Target, bacterial biphenyl-2,3-diol 1,2-dioxygenase 2: MKNRTTSISIPIPALSEIVLKTGNFDHLKDWYVKALAIEPFFTRPRPEEVSWTGAQQIAFFKLAGVYPYQQVLGIFEVDGTSNAPHTDPGLHHLQLGHGSFDELFDRYDGLKQANILPSETWNHGVSTSFYYHDPDGNLAEMNCVNFATETEFFGYFETDAYKSNVSGIAIDAEEYISRYRGGTPREDLVKIPA

Starting nanobody binder, numbered sequentially rather than by an antibody scheme: EVQLVESGGGLVQAGGSLRLSCAASGFPVSINLVGWYRQAPGKQRVVVASITRLGRTDYANSVKGRFTISRDNAKNTVYLQMNSLKPEDTAVYYCARISEKQGNIPYSWGQGTQVTVSS

Predicted starting complex, target first:
């Protein structure tokens, strides 16, 4: 939407950090080491005395971003945090975007080699998404947009395909990846029947 | 290819028991939300029971205390133990793969197995 010309504008902030709290720190941290294929850039072991901040162990992962919009995933050990499923308000899922299908599908391969499989795999029309559960049951979405431009991305929401099917279609990740690597053009691969 | 194949239905007298099985292929039941639904003649398909990745179960009020959902990850199979059956339990029973991302919406179905409870 381009509808404003001012001598002063208030900039839109970037989302730069999300922190997961856990009662199962080592398991959650190690899972994200595998899932992200990186080590945290900072860790703090459990202190002998109770921290005045409430967090015991801490890890921070540096995600992709363009300076100064650094993006960080944090993991804080907080005593008493339950790993059991619950219906309280909170994080529904975390989306981790990839710049290309090559990157997304290489991520899939790397996770598969570590015996980590997605529970759901979808073509949402605007994006292709592989959903993983971390050890605490958080839903981590590894995804890539289906369109080369933002205009095409937002234009999809006006199509009959979207209006008749807002969720898209479930896909078989192995078949989808095989078709892509076998030369199926992106336009044909991502098409949602009306 | 995802497939869900139900079995174990049949004719049973009121007060009796049946155990339904849902053999899954193409996805592991151990990391998916799976449920049992039923459809009586002329009615909508409604949820009966579900089991989460971590083993938490949930039941419709009409079957709570009588039905038990369980699974065997090694056989990739989900079960519905149905006890104290009533004529109103008569329906086609379906196994479904349920999307957690979409807010617990079923998106893959078996072909169903008939359960008929005679009075």
């Amino acid at each position: 939407m381009k509808n404003r010309t001012t001598s002063i504008s208030i900039p839109i902030p970037a989302l730069s950090e999300i922190v997961l709290k856990t009662g199962n720190f080592d398991h959650l941290k190690d899972w994200y080491v595998k899932a992200l294929a990186i080590e945290p850039f900072f860790t703090r072991p459990r202190p002998e005395e109770v921290s005045w901040t409430g967090a015991q162990q801490i890890a921070f992962f540096k995600l992709a971003g363009v300076y100064p919009y650094q993006q960080v995933l944090g993991i804080f050990e907080v005593d008493g945090t339950s790993n059991a499923p619950h219906t309280d308000p909170g994080l529904h899922h975390l989306q981790l975007g990839h710049g290309s299908f090559d990157e997304l599908f290489d991520r899939y391969d790397g996770l598969k080699q570590a015996n980590i499989l997605p529970s759901e795999t979808w073509n949402h029309g605007v994006s292709t998404s592989f959903y993983y559960h971390d050890p605490d049951g958080n839903l981590a979405e590894m995804n890539c947009v289906n369109f080369a431009t933002e205009t095409e991305f937002f234009g999809y929401f006006e199509t009959d395909a979207y209006k008749s099917n807002v969720s898209g279609i479930a896909i078989d990740a192995e078949e989808y990846i095989s078709r892509y690597r076998g030369g199926t053009p992106r336009e044909d691969l991502v098409k949602i029947p009306a | 290819e995802v497939q869900l194949v139900e079995s174990g239905g049949g004719l049973v007298q009121a007060g009796g028991s049946l155990r339904l099985s849902c053999a899954a292929s193409g996805f592991p039941v151990s990391i998916n939300l799976v449920g049992w639904y039923r459809q009586a003649p002329g009615k909508q398909r409604v949820v009966v029971a579900s089991i989460t990745r971590l083993g938490r179960t949930d039941y419709a009020n009409s079957v709570k205390g009588r039905f038990t959902i369980s699974r065997d990850n090694a056989k990739n199979t989900v079960y519905l133990q149905m006890n104290s059956l009533k004529p109103e339990d008569t329906a086609v029973y379906y196994c479904a793969r349920i999307s957690e991302k979409q807010g617990n919406i079923p998106y893959s179905w078996g072909q169903g197995t008939q359960v008929t409870v005679s009075s």

All structures and effects on binding described here were predicted computationally, not measured in a laboratory.

## Mutant 1: R53K

Binder R53, in CDR2, lay against target H133 and was replaced with lysine. Computed binding went down sharply, and the starting design remained the parent. The mutant could not be placed reliably on the target. Because lysine retains the positive charge, the loss suggested that arginine's flat guanidinium group mattered more than charge alone beside the histidine ring.

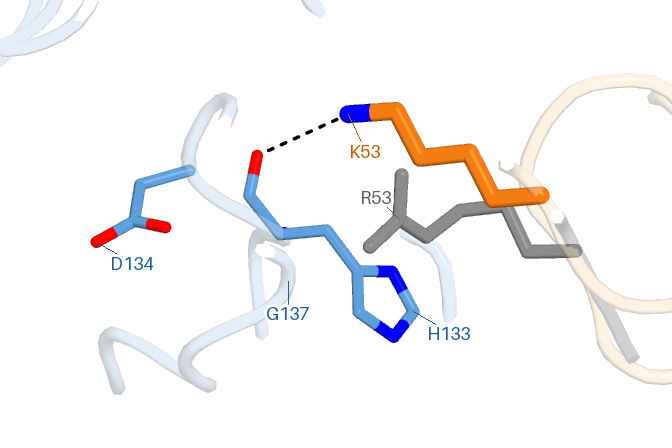
Binder mutation R53K near target H133, D134 and G137, with the old side chain gray, the new one orange and target residues blue. Each close-up shows one of several predicted models, with close polar atoms joined by dashes; the text follows the consensus of the predictions, so the two can differ.

## Mutant 2: R56K/Y107H

In the parent, CDR2 residue R56 grazed target P85, while CDR3 residue Y107 rested on target W122 and A170. The double mutation was computed to be strongly unfavorable and was discarded. No dependable binding mode emerged. The smaller, more polar histidine may have covered the nonpolar patch poorly, although neither mutation was tested alone.

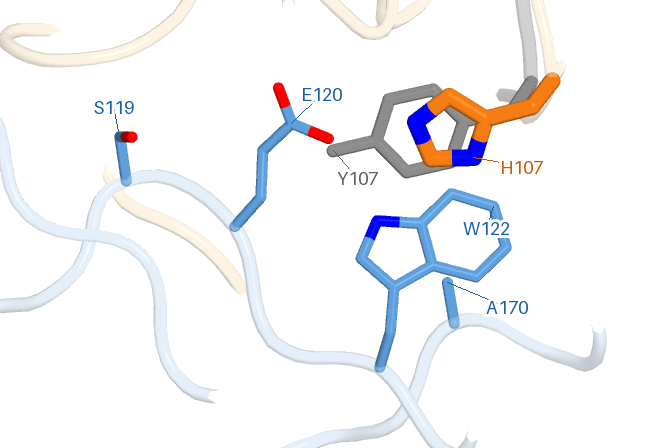
Binder mutation Y107H with target S119, E120, W122 and A170.

## Mutant 3: K101F

K101, in CDR3, contacted target H124, Y131 and L139, with hydrogen bonds to H124 and, through its own backbone, to target E120. Phenylalanine left computed binding essentially unchanged, so the parent was kept. F101 preserved the backbone bond and the packing against target H124 and Y131. The lysine's charge and side-chain hydrogen bond therefore appeared dispensable.

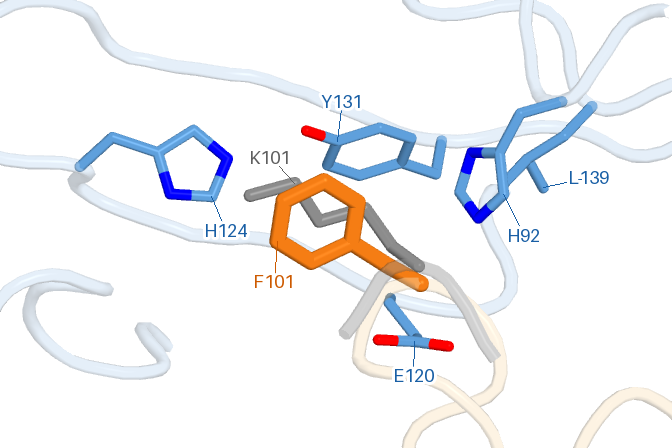
Binder mutation K101F among target E120, H124, Y131 and L139.

## Mutant 4: R53H

Binder R53, the neighbor of target H133, was changed to histidine. Computed binding went up, and this mutant became the parent. H53 maintained the contact, while binder E100 gained a backbone hydrogen bond to target H92 but also came near the like-charged target E120. Taken with R53K, this suggested that a planar group suited position 53 better than a flexible amine.

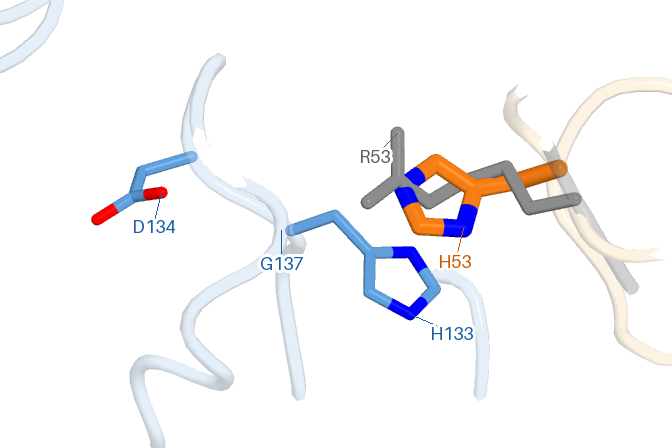
Binder mutation R53H beside target H133, D134 and G137.

## Mutant 5: I31T

Threonine replaced I31, a CDR1 residue nestled against target L117 and S119. The mutation was computed to be highly unfavorable, and isoleucine was retained. The prediction gave no trustworthy complex. Threonine is also branched but is smaller and polar, so it probably failed to supply the hydrophobic surface that target L117 needed.

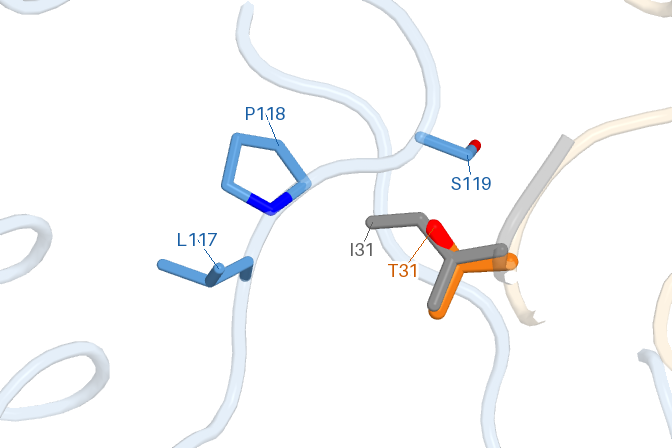
Binder mutation I31T against target L117, P118 and S119.

## Mutant 6: K101A/I105E

In the current parent, K101 touched target H93 and Y131 and bonded through its backbone to target E120; I105, also in CDR3, made no persistent contact. The pair was computed to be favorable and was carried forward with R53H. A101 kept the backbone bond and the Y131 contact, whereas E105 did not engage the target. Trimming a flexible lysine may have eased the fit, but the contacts did not reveal which mutation helped.

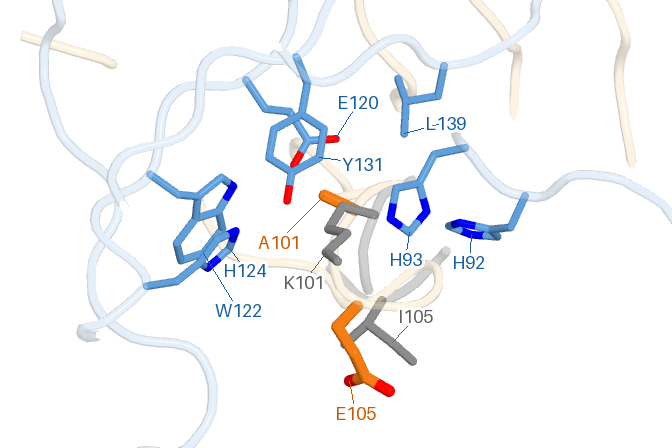
Binder mutations K101A/I105E, shown with target H93, E120, H124 and Y131.

## Mutant 7: I31W/I98Y

Two binder isoleucines were exchanged for aromatic residues: I31, which met target L117 and S119, and CDR3 residue I98, which only brushed target E120. Computed binding fell steeply, leaving the parent in place. The mutant had no well-defined position on the target. Tryptophan may have been too bulky for the site, though the tyrosine could also have disturbed CDR3.

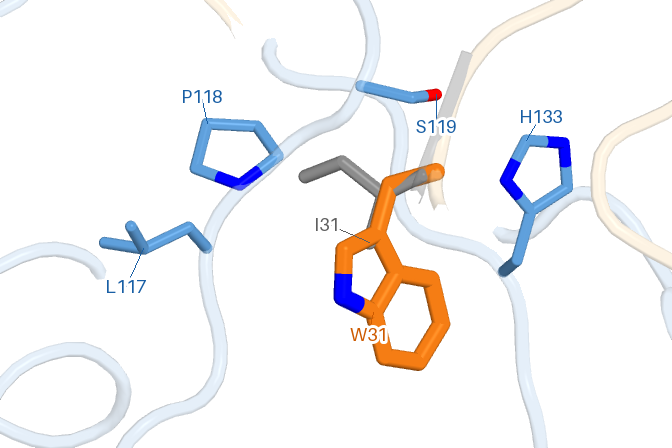
Binder mutation I31W near target L117, P118, S119 and H133.

## Mutant 8: R56I/S99I

Binder R56 leaned on target P85, and S99, in CDR3, formed a hydrogen bond with target E120. Converting both to isoleucine was computed to be very unfavorable, and neither change was kept. The complex was too uncertain to assign new contacts. Replacing a hydroxyl with a hydrocarbon beside the target carboxylate was a plausible cause, but a contribution from R56I could not be excluded.

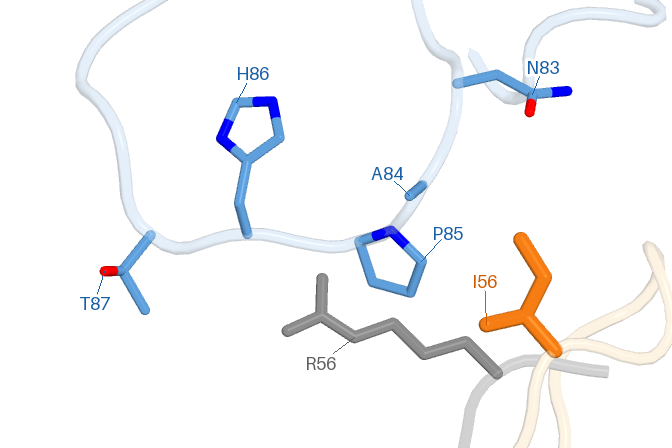
Binder mutation R56I beside the target segment N83 to T87, including P85.

## Mutant 9: H53Y/Q102M

The parent's H53 contacted target H133, while its CDR3 residue Q102 lay along target W122 and S167 and hydrogen-bonded to the serine. Computed binding held about level, and the parent stayed. Y53 retained the H133 contact, reached target G137 and bonded to the backbone of target D134 and G137. M102 lost the hydrogen bond but added packing against target H124. These changes may have offset one another, or each may have mattered little.

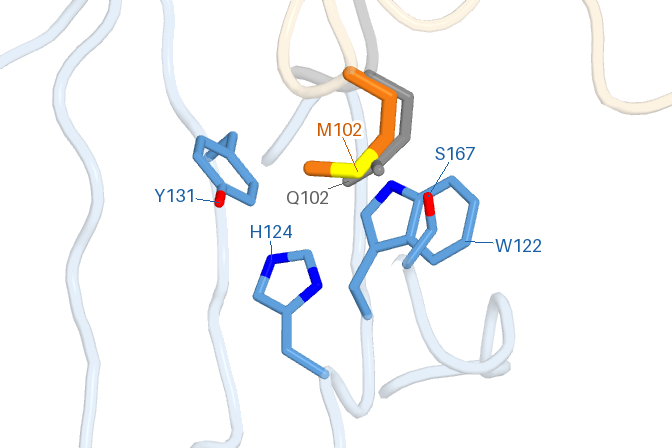
Binder mutation Q102M with target W122, H124, Y131 and S167.

## Mutant 10: R97Y/E100D

In CDR3, R97 hydrogen-bonded to the backbone of target S119. Binder E100 bonded to target H133 and, through its backbone, to target E120, despite their like charges. Mutating both sent computed binding far down, and the mutant was dropped. No reliable arrangement was predicted. Tyrosine may not have reproduced arginine's bond, and the shorter aspartate may have fallen short of target H133.

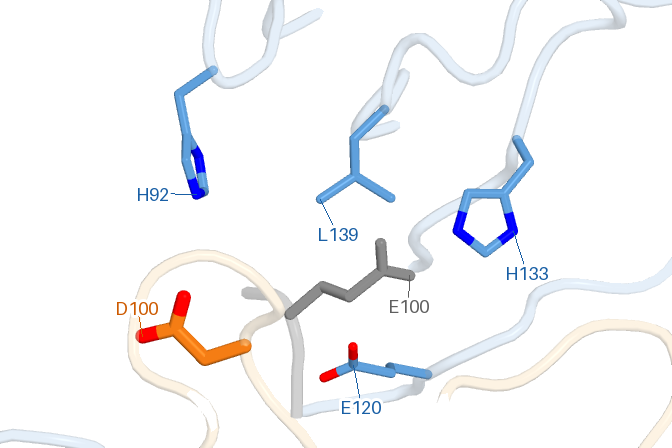
Binder mutation E100D, overlaid on the parent's pose, with target H92, E120, H133 and L139.

## Mutant 11: L54H/S99K

L54, in CDR2, sat against target P85, and binder S99 supplied its hydrogen bond to target E120. This combination was computed to be markedly unfavorable and was not adopted. H54 still met P85, but K99 had left E120 for target W122 and S167, and binder Q102 gained packing and a hydrogen bond with target H124. The new contacts apparently did not compensate for the lost serine bond, although L54H may have shared responsibility.

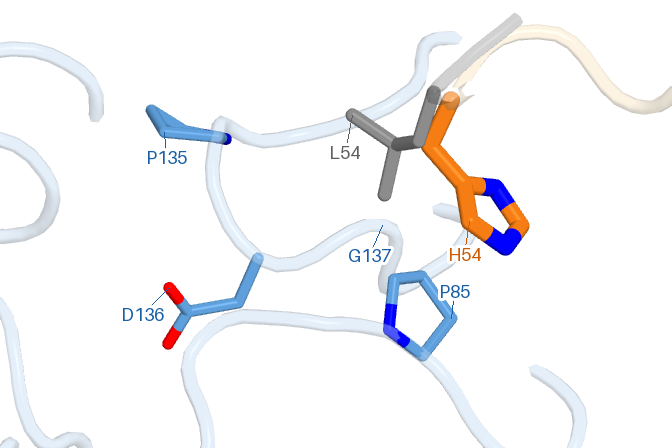
Binder mutation L54H near target P85, P135, D136 and G137.

## Mutant 12: T52S/Q102M

CDR2 residue T52 had no stable target partner, whereas binder Q102 touched target W122 and bonded to target S167. The mutations were computed to be roughly neutral, and the parent was retained. S52 likewise made no lasting contact, and M102 again lay against target W122, H124 and S167. This second neutral result with methionine suggested that packing could stand in for the glutamine's hydrogen bond.

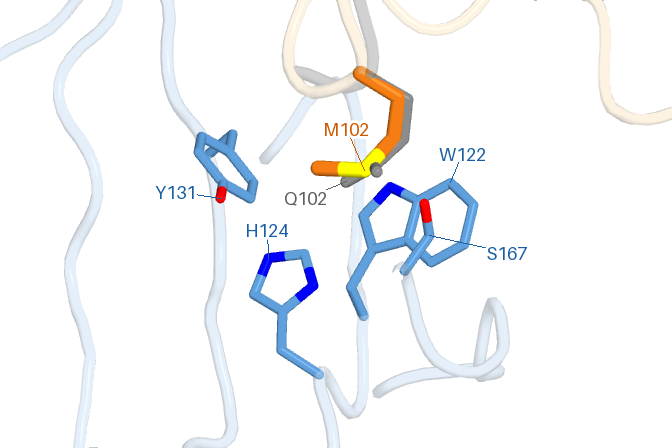
Binder mutation Q102M amid target W122, H124, Y131 and S167.

## Mutant 13: T52A/L54N

Alanine replaced binder T52, which lacked a consistent contact, and asparagine replaced binder L54, which adjoined target P85. Computed binding scarcely moved, so the parent was unchanged. A52 remained unengaged, and N54 still touched the proline. Neither the threonine hydroxyl nor the leucine's hydrophobic bulk seemed essential.

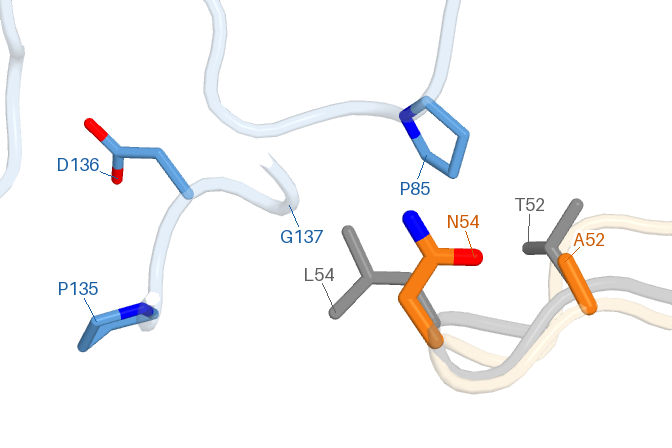
Binder mutations T52A/L54N with target P85, P135, D136 and G137.

## Mutant 14: S99N/E100Y

Binder S99 and the backbone of binder E100 both hydrogen-bonded to target E120, and E100 also bonded to target H133. A large drop in computed binding followed their replacement, and both parental residues were kept. The mutant's placement was unresolved. The larger side chains probably disrupted this closely spaced polar network, but their effects could not be separated.

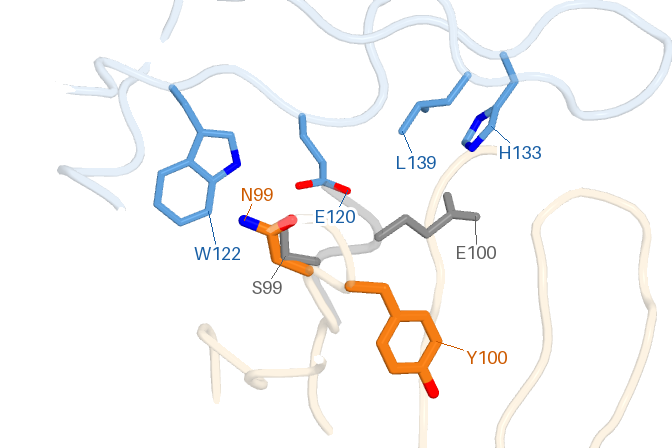
Binder mutations S99N/E100Y, superimposed on the parent's pose, with target E120, W122, H133 and L139.

## Mutant 15: L54N/R56Y

Binder L54 and R56 both rested on target P85. With asparagine and tyrosine in their places, computed binding went up, and the mutant became the parent. N54 had no sustained contact, while Y56 covered target A84 and P85. Aromatic rings often stack well on proline, and L54N had been part of a neutral pair, so tyrosine was the likelier contributor, though it was never tested alone.

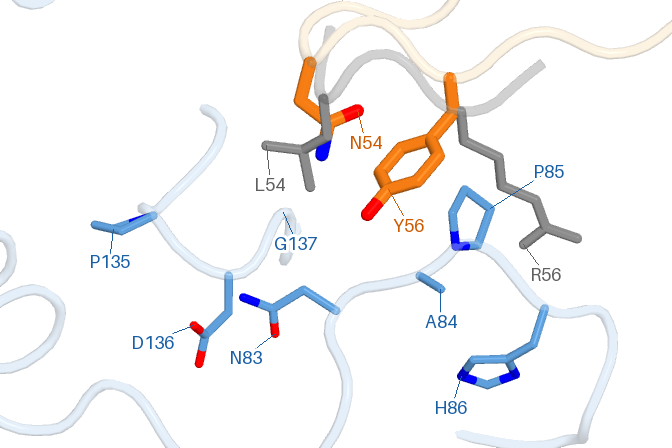
Binder mutations L54N/R56Y near target A84, P85, P135 and G137.

## Final design and target preferences

Mutant 15 was the best design overall, carrying R53H/L54N/R56Y/K101A/I105E. Its computed binding was far above that of the starting design, and its interface was predicted with moderate confidence.

Final sequence: EVQLVESGGGLVQAGGSLRLSCAASGFPVSINLVGWYRQAPGKQRVVVASITHNGYTDYANSVKGRFTISRDNAKNTVYLQMNSLKPEDTAVYYCARISEAQGNEPYSWGQGTQVTVSS

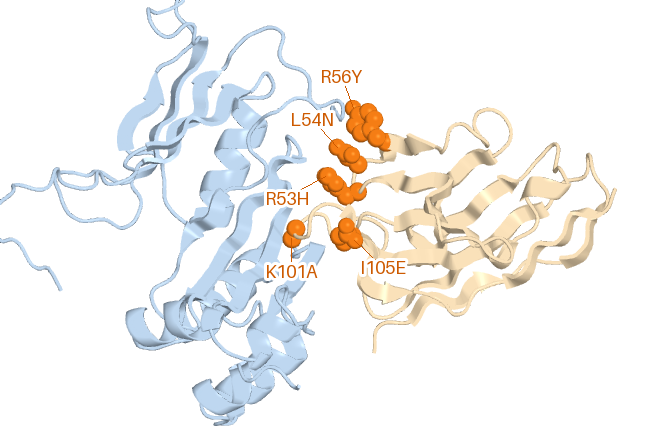
The whole final complex, with the target pale blue, the binder pale orange and side chains that differ from the start as orange spheres.

The predictions favored a polar CDR3 core flanked by nonpolar packing. In that core, binder R97 bonded to the backbone of target S119, binder S99 and the backbone at positions 100 and 101 bonded to target E120, and binder E100 reached target H133. Around it, the preferred binder had a medium-sized aliphatic residue at 31 against target L117, histidine at 53 against target H133, and tyrosines at 56 and 107 over the target's A84/P85 and W122/A170 patches, respectively. Alanine sufficed at binder position 101, either glutamine or methionine served at 102, and positions 52 and 54 tolerated some variation.

The predictions argued against lysine at binder position 53 and threonine at 31. With less certainty, because the evidence came from double mutants, they also disfavored tryptophan at 31, histidine at 107, and replacing the hydrogen-bonding side chains of binder R97, S99 and E100.